Engineer: The target is a cupin domain-containing protein: MPASPGRCQVVDFATIPGVPCPCGLARRAFSDVDEFPGTIHVTEISATAQRHYHRRLTETYYILECAPHATIQLDDEEVSLRPGVCVVIPPGVRHRAVGKMKVLIVVFPKFDPEDEWFD

The starting design is a 90-residue minibinder: DEELKEEIEDLEEELEMIEQQLVHFRKQLAKLERKLKKSGGKDAKKYEELIKKQKKKIAFREEKLEEVAVKLRKVKAELDKSQKKKKSNQ

Predicted structure:
């Protein structure tokens, strides 16, 4: 049996089941870890990602992998993506990832599926 | 031919993803509709908003499902046509 590291929380995202979401398929960690004020997600984004915004949440995208010419739409702007690009998306910003990609998403405060809004 | 086969695989993966999303979102909609029937007052308005949002997610995916399915059919037809040409030239 693996030993708990004590005060540290360790997760292997390969063991987390994916959950369908408006962006594609999300694996979410640390929802139940009170010491961490947010959540960490690894999300596989498909071409069916839908433009949305949050009223309370801030999301930070770090691009792990992406198709050529992948972009992210941020309000009226469009930003070219490649692995290593990092984007902070505050509340109110309409956003949509365009193209297939795998993204590390840091969410503060903790993810709330009800805080997802569409125009 | 290999480009067409790769495109078919990509579209099939996309179709599977959309179908998984629709199954999940429709289950969530049914749960929200049941909660609305049992609710009152402030909670009813909350569930009405959540249901409206859920329907937008479903409608978007239903439209994308049709688009991907049509595109997949076209690419498969292109591959079939290309393969028949190769056989007739042998």
């Amino acid at each position: 049996m693996p030993a708990s590291p004590g005060r540290c929380q360790v997760v292997d995202f390969a063991t987390i089941p994916g959950v369908p979401c408006p962006c594609g398929l999300a694996r979410r960690a640390f929802s139940d870890v009170d010491e961490f004020p947010g959540t960490i997600h690894v999300t596989e984004i498909s071409a069916t990602a839908q433009r949305h915004y949050h009223r309370r949440l801030t999301e930070t995208y770090y691009i792990l992998e992406c198709a050529p010419h992948a972009t992210i739409q941020l309000d009226d702007e469009e930003v070219s993506l490649r692995p290593g690009v990092c984007v902070v998306i505050p509340p109110g910003v309409r956003h949509r990832a365009v193209g297939k990609m795998k993204v590390l998403i840091v969410v503060f405060p903790k993810f709330d599926p009800e805080d997802e809004w569409f125009d | 031919d290999e480009e067409l086969k790769e495109e078919i695989e990509d579209l099939e993966e996309e179709l599977e993803m959309i179908e998984q999303q629709l199954v999940h979102f429709r289950k969530q909609l049914a749960k929200l509709e049941r909660k609305l029937k049992k609710s009152g007052g402030k909670d009813a308005k909350k569930y009405e908003e959540l249901i409206k949002k859920q329907k937008k997610k479903i409608a978007f995916r239903e439209e994308k499902l049709e688009e991907v399915a049509v595109k997949l059919r076209k690419v498969k037809a292109e591959l079939d046509k290309s393969q028949k040409k190769k056989k007739s030239n042998q």

How does it sit?

Analyst: Two helices rest mostly on target loops. Helix 1 meets the target's Pro20 to Leu25 stretch, Ala47, Thr48 and Lys100. Helix 2 covers target Pro22, Thr48 to Gln50, and the Glu114 to Phe118 tail. All structures here are predicted, and the binding verdicts are computed from them rather than measured.

Engineer: The first round mutates the binder with Ile18→Gln, Leu50→Phe and Lys64→Met. Leu50 touches target Glu114, while the others touch target Thr48, with Lys64 near the target's like-charged Arg96. Would I regret ordering this?

Analyst: Not really; predicted binding is about unchanged, so the start remains the working design. Gln18 shifts to target Ala47, and the others keep their packing partners. Any relief from charge repulsion may be offset by packing lost elsewhere.

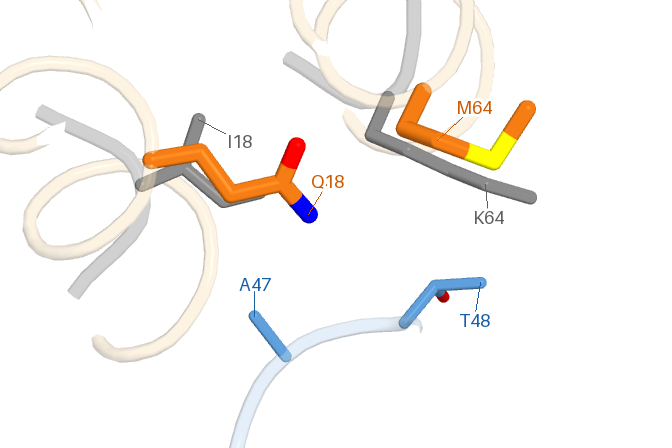
Lys64→Met and Ile18→Gln near target Ala47 and Thr48, with old side chains gray, new ones orange and target residues blue. Each close-up shows one of several predicted models, with close polar atoms joined by dashes; some don't hold up in repeat predictions, and the text doesn't count them.

Engineer: Binder His24 lies against target Pro20, Lys56 hydrogen-bonds to target Phe118's backbone, and Phe60 covers target Thr48 to Gln50. Will His24→Tyr, Lys56→Glu and Phe60→Leu let it engage more strongly?

Analyst: No, far less strongly by prediction. No reliable pose emerges, so contacts cannot say which mutation is responsible.

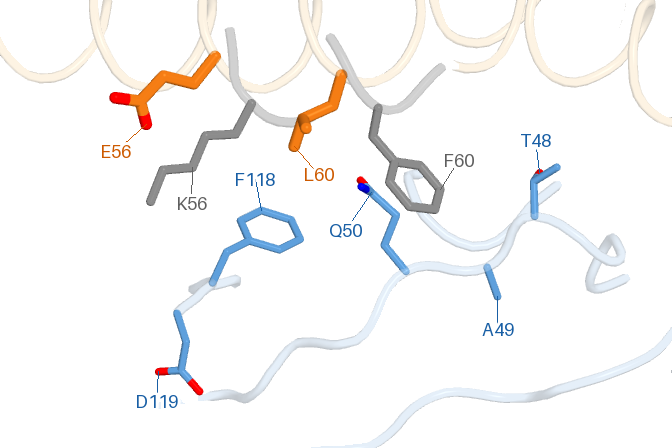
Phe60→Leu and Lys56→Glu near target Thr48, Gln50 and Phe118.

Engineer: Should Lys57→Trp go into affinity maturation? The lysine touches target Pro22 and Phe118 and forms a salt bridge with target Glu116.

Analyst: No; it seems to undermine predicted binding. Tryptophan reaches the same residues but cannot pair with the glutamate's charge, a likely cost. Binder Phe60 and Arg61 also lose some packing.

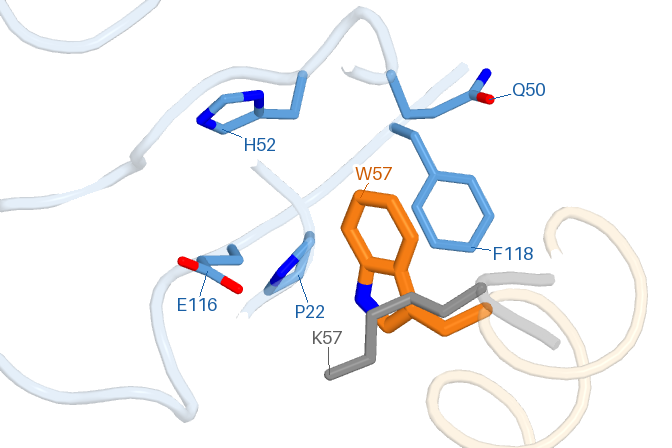
Lys57→Trp among target Pro22, Glu116 and Phe118.

Engineer: Is Phe60→His, changing the ring over target Thr48, Ala49 and Gln50, something I'd regret ordering?

Analyst: No, it improves predicted binding and joins the working design. His60 touches only target Gln50, while binder Glu14 and Arg61 gain hydrogen bonds to target Thr48. A smaller, polar ring may suit this polar loop and let its neighbors settle.

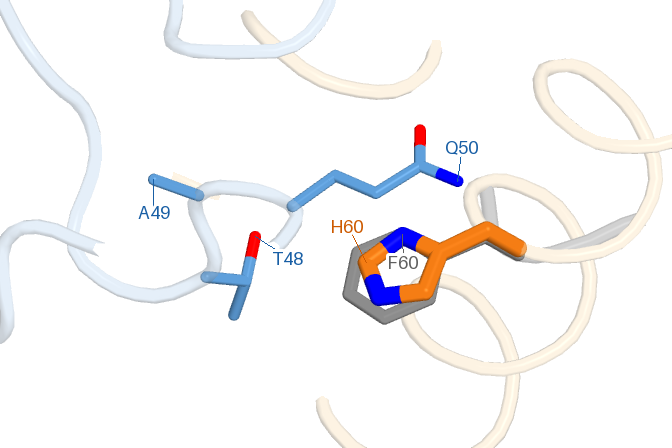
Phe60→His beside target Thr48, Ala49 and Gln50.

Engineer: Binder Gln21 now touches target Pro20 and hydrogen-bonds to target Cys21's backbone. Will Gln21→Met strengthen engagement?

Analyst: No, the modelled hold is much weaker. Methionine moves against target Gly24, and losing the amide's backbone bond probably matters.

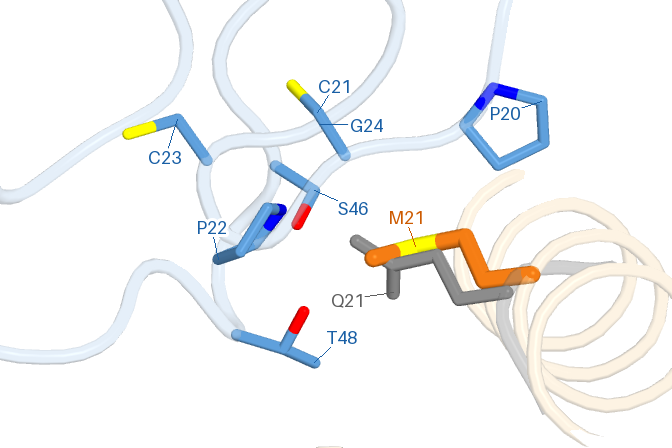
Gln21→Met beside target Pro20 through Gly24.

Engineer: Should Gln21→Ile, replacing that same backbone-bonding glutamine, go into maturation?

Analyst: No; it seems to undermine predicted binding severely, leaving no dependable pose. Both hydrophobic replacements fare badly, suggesting that this spot needs a hydrogen-bonding side chain.

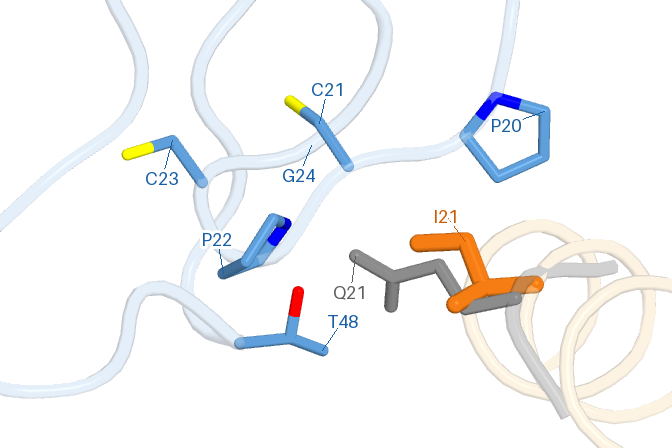
Gln21→Ile beside target Pro20 through Gly24 and Thr48.

Engineer: Binder His60 rests on target Gln50. Would I regret His60→Leu?

Analyst: Probably; computed binding gets worse. Leucine turns to target Phe118, and binder Glu14 and Arg61 lose hydrogen bonds to the target's Ser46 to Thr48 segment. A hydrophobic residue here may draw the binder off that loop.

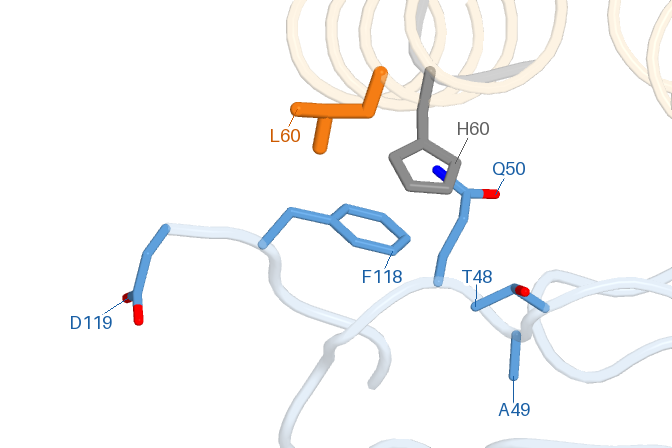
His60→Leu near target Gln50 and Phe118.

Engineer: Next come Met17→Phe, Lys53→Trp and Lys64→Asn. Met17 touches target Gly24 and Ser46, and Lys64 target Thr48. Lys53 bonds to the backbones of target Glu114 and Glu116 and leans on target Trp117. Will the binder engage more strongly?

Analyst: No, it is expected to engage far less strongly, and its placement is uncertain. Losing Lys53's bonds or adding bulky rings could explain it, but neither is isolated.

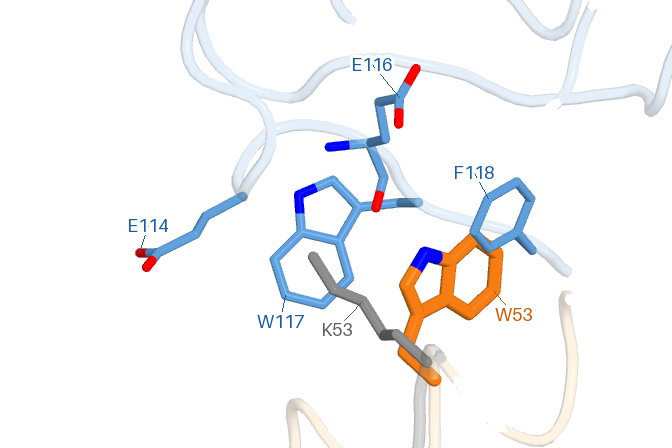
Lys53→Trp laid onto the earlier design's pose, near target Glu114, Glu116 and Trp117.

Engineer: Should Gln20→Leu, Phe25→Arg and Arg61→Lys go forward? Gln20 grazes target Pro20 and Leu25, Phe25 covers target Cys21 and Pro22, and Arg61 hydrogen-bonds to target Thr48.

Analyst: No; predicted binding falls sharply, with no trustworthy pose. Arginine may fit the nonpolar patch poorly, or lysine may fail to reproduce Arg61's bonding.

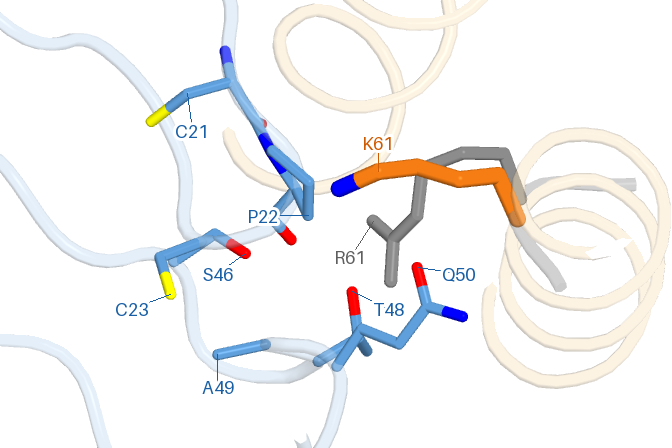
Arg61→Lys laid onto the earlier design's pose, near target Pro22, Thr48 and Gln50.

Engineer: Would I regret Phe25→Tyr, Lys53→Asn and Lys56→Trp? Phe25 sits on target Cys21 and Pro22, Lys53 holds the tail's backbone, and Lys56 now only brushes target Gln50, Phe118 and Asp119.

Analyst: Probably; modelled binding gets much worse, and no convincing arrangement appears. Asparagine may be too short to replace Lys53, though the other mutations could contribute.

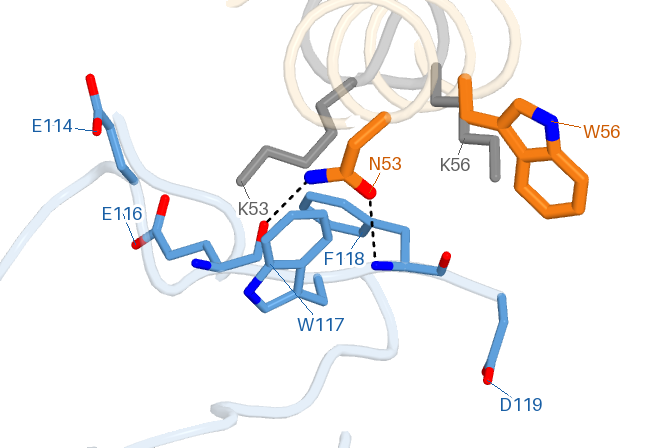
Lys53→Asn and Lys56→Trp near target Glu114, Glu116, Trp117 and Phe118.

Engineer: Will Ile18→Val, Phe25→Tyr and Leu50→Asn tighten engagement? Ile18 skims target Thr48, Phe25 covers target Cys21 and Pro22, and Leu50 meets target Glu114.

Analyst: No, predicted engagement weakens. Tyr25 bonds to target Cys21's backbone but leaves target Pro22, Asn50 bonds to target Glu114, and Val18 grazes target Ala47. The new bonds may not repay the lost proline packing and binder Glu14's lost bonds to target Ser46 and Ala47.

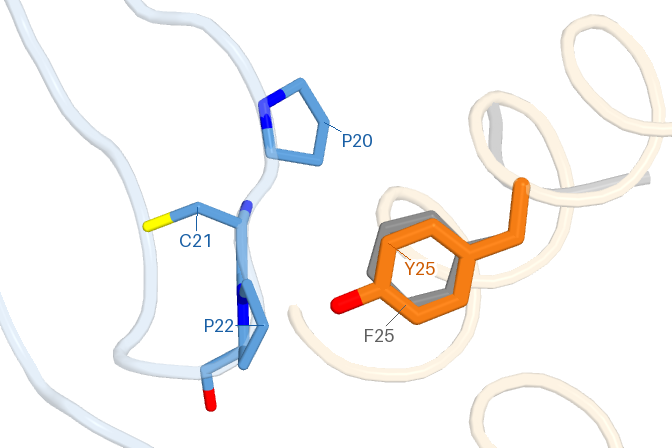
Phe25→Tyr beside target Pro20, Cys21 and Pro22.

Engineer: Should Glu14→Asp, Glu49→Ile and Lys56→Ile go into maturation? Glu14 hydrogen-bonds along target Ser46 to Thr48, Glu49 touches target Trp117, and Lys56 brushes target Gln50, Phe118 and Asp119.

Analyst: Yes; they seem to boost predicted binding, and all join His60 in the working design. Asp14 forms a salt bridge with target Lys100, while Ile49 and Ile56 meet target Trp117 and Phe118, respectively. Binder Lys46 and Lys57 gain salt bridges to target Glu114 and Glu116. Hydrophobic cover for the aromatics and better charge pairing plausibly help, but no single mutation can take the credit.

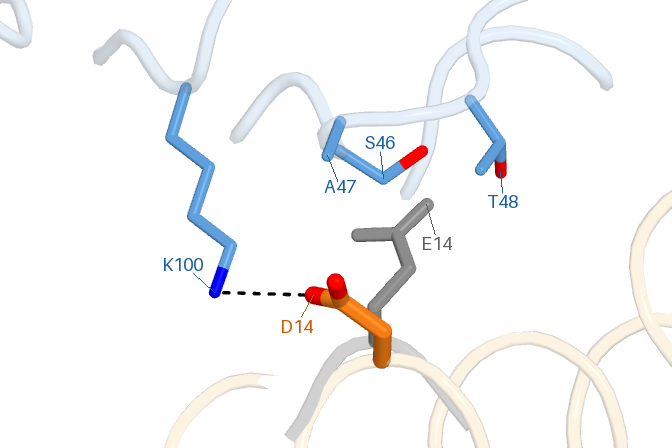
Glu14→Asp near target Ser46, Ala47, Thr48 and Lys100.

Engineer: Binder His60 still touches target Gln50. Is His60→Ser an order I'd regret?

Analyst: Probably; expected binding gets worse. Serine keeps that contact, so the cause is unclear, though it may fill the space less well.

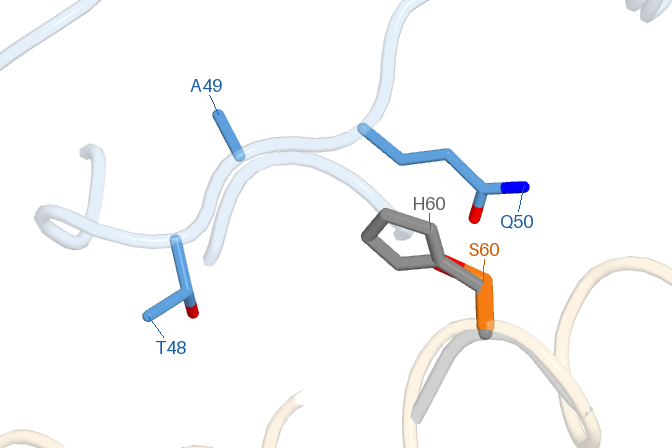
His60→Ser beside target Thr48, Ala49 and Gln50.

Engineer: Will Phe25→Tyr alone, over target Cys21 and Pro22, let the binder engage more strongly?

Analyst: No, less strongly in the prediction. Tyrosine touches target Pro20 and bonds to target Cys21's backbone, but both it and binder Lys57 lose target Pro22. The hydroxyl seems to displace the ring from useful packing.

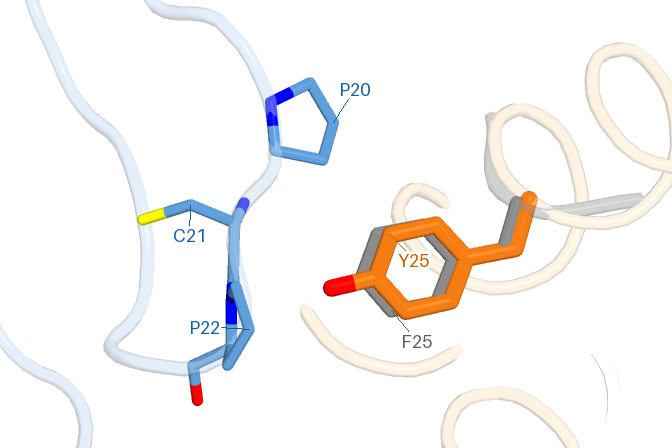
Phe25→Tyr with target Pro20, Cys21 and Pro22.

Engineer: Binder Gln20 hardly reaches target Pro20. Should Gln20→Leu go forward on its own?

Analyst: Optional; predicted binding seems unaffected, and the working design keeps glutamine. Leucine settles against that proline to little effect, suggesting that its companions caused the drop in the earlier round.

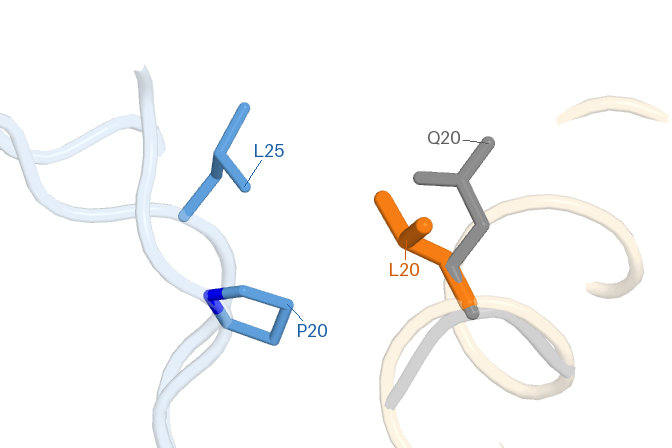
Gln20→Leu near target Pro20 and Leu25.

Engineer: Would I regret Glu13→Ser, given the glutamate's salt bridge with target Lys100?

Analyst: Not really; computed binding is about the same, and Glu13 stays. Serine only grazes the lysine, but binder Asp14 may supply enough charge pairing.

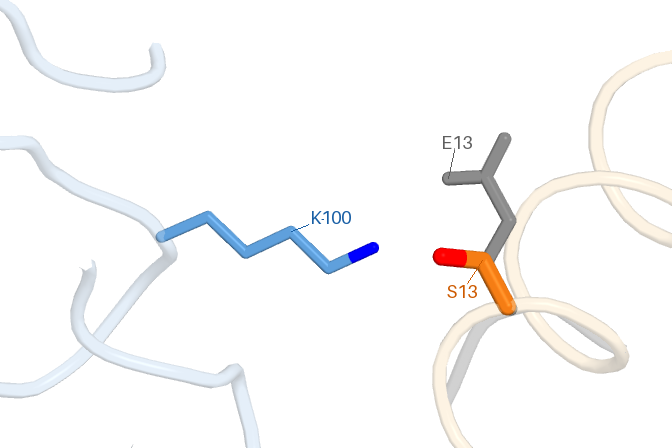
Glu13→Ser beside target Lys100.

Engineer: Which design is best overall?

Analyst: The one carrying Glu14→Asp, Glu49→Ile, Lys56→Ile and Phe60→His: DEELKEEIEDLEEDLEMIEQQLVHFRKQLAKLERKLKKSGGKDAKKYEILIKKQKIKIAHREEKLEEVAVKLRKVKAELDKSQKKKKSNQ

Its predicted binding is far better than the start's, and its interface is modelled with confidence.

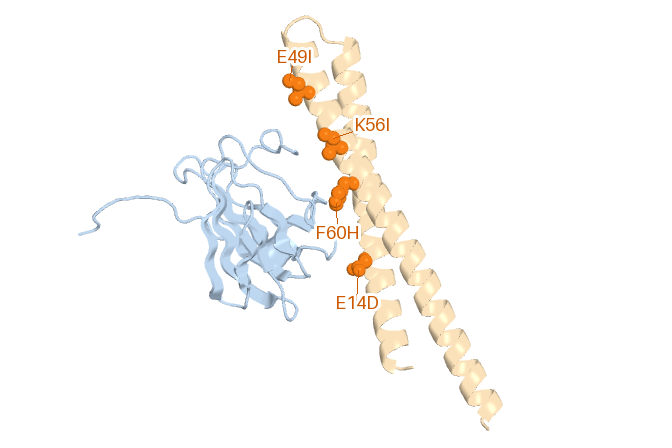
The final complex, with the target pale blue, the binder pale orange and side chains that differ from the start as orange spheres.

Engineer: What does this target want from a binder?

Analyst: On helix 1, the predictions favor Gln21 bonding to target Cys21's backbone, Phe25 covering target Pro22, and an acidic residue near target Lys100. On helix 2, they favor histidine at 60 over phenylalanine, leucine or serine, and Lys57 beside target Glu116. They also support Ile49 and Ile56 against the tail's aromatics, Lys53 on its backbone, and Arg61 on target Thr48, though only through combined mutations.

Binder positions 13 and 20 tolerate the single changes tried. The predictions argue against hydrophobic replacements at 21, tyrosine at 25 and tryptophan at 57: added contact does not help when it costs a well-placed hydrogen bond, ring or charge.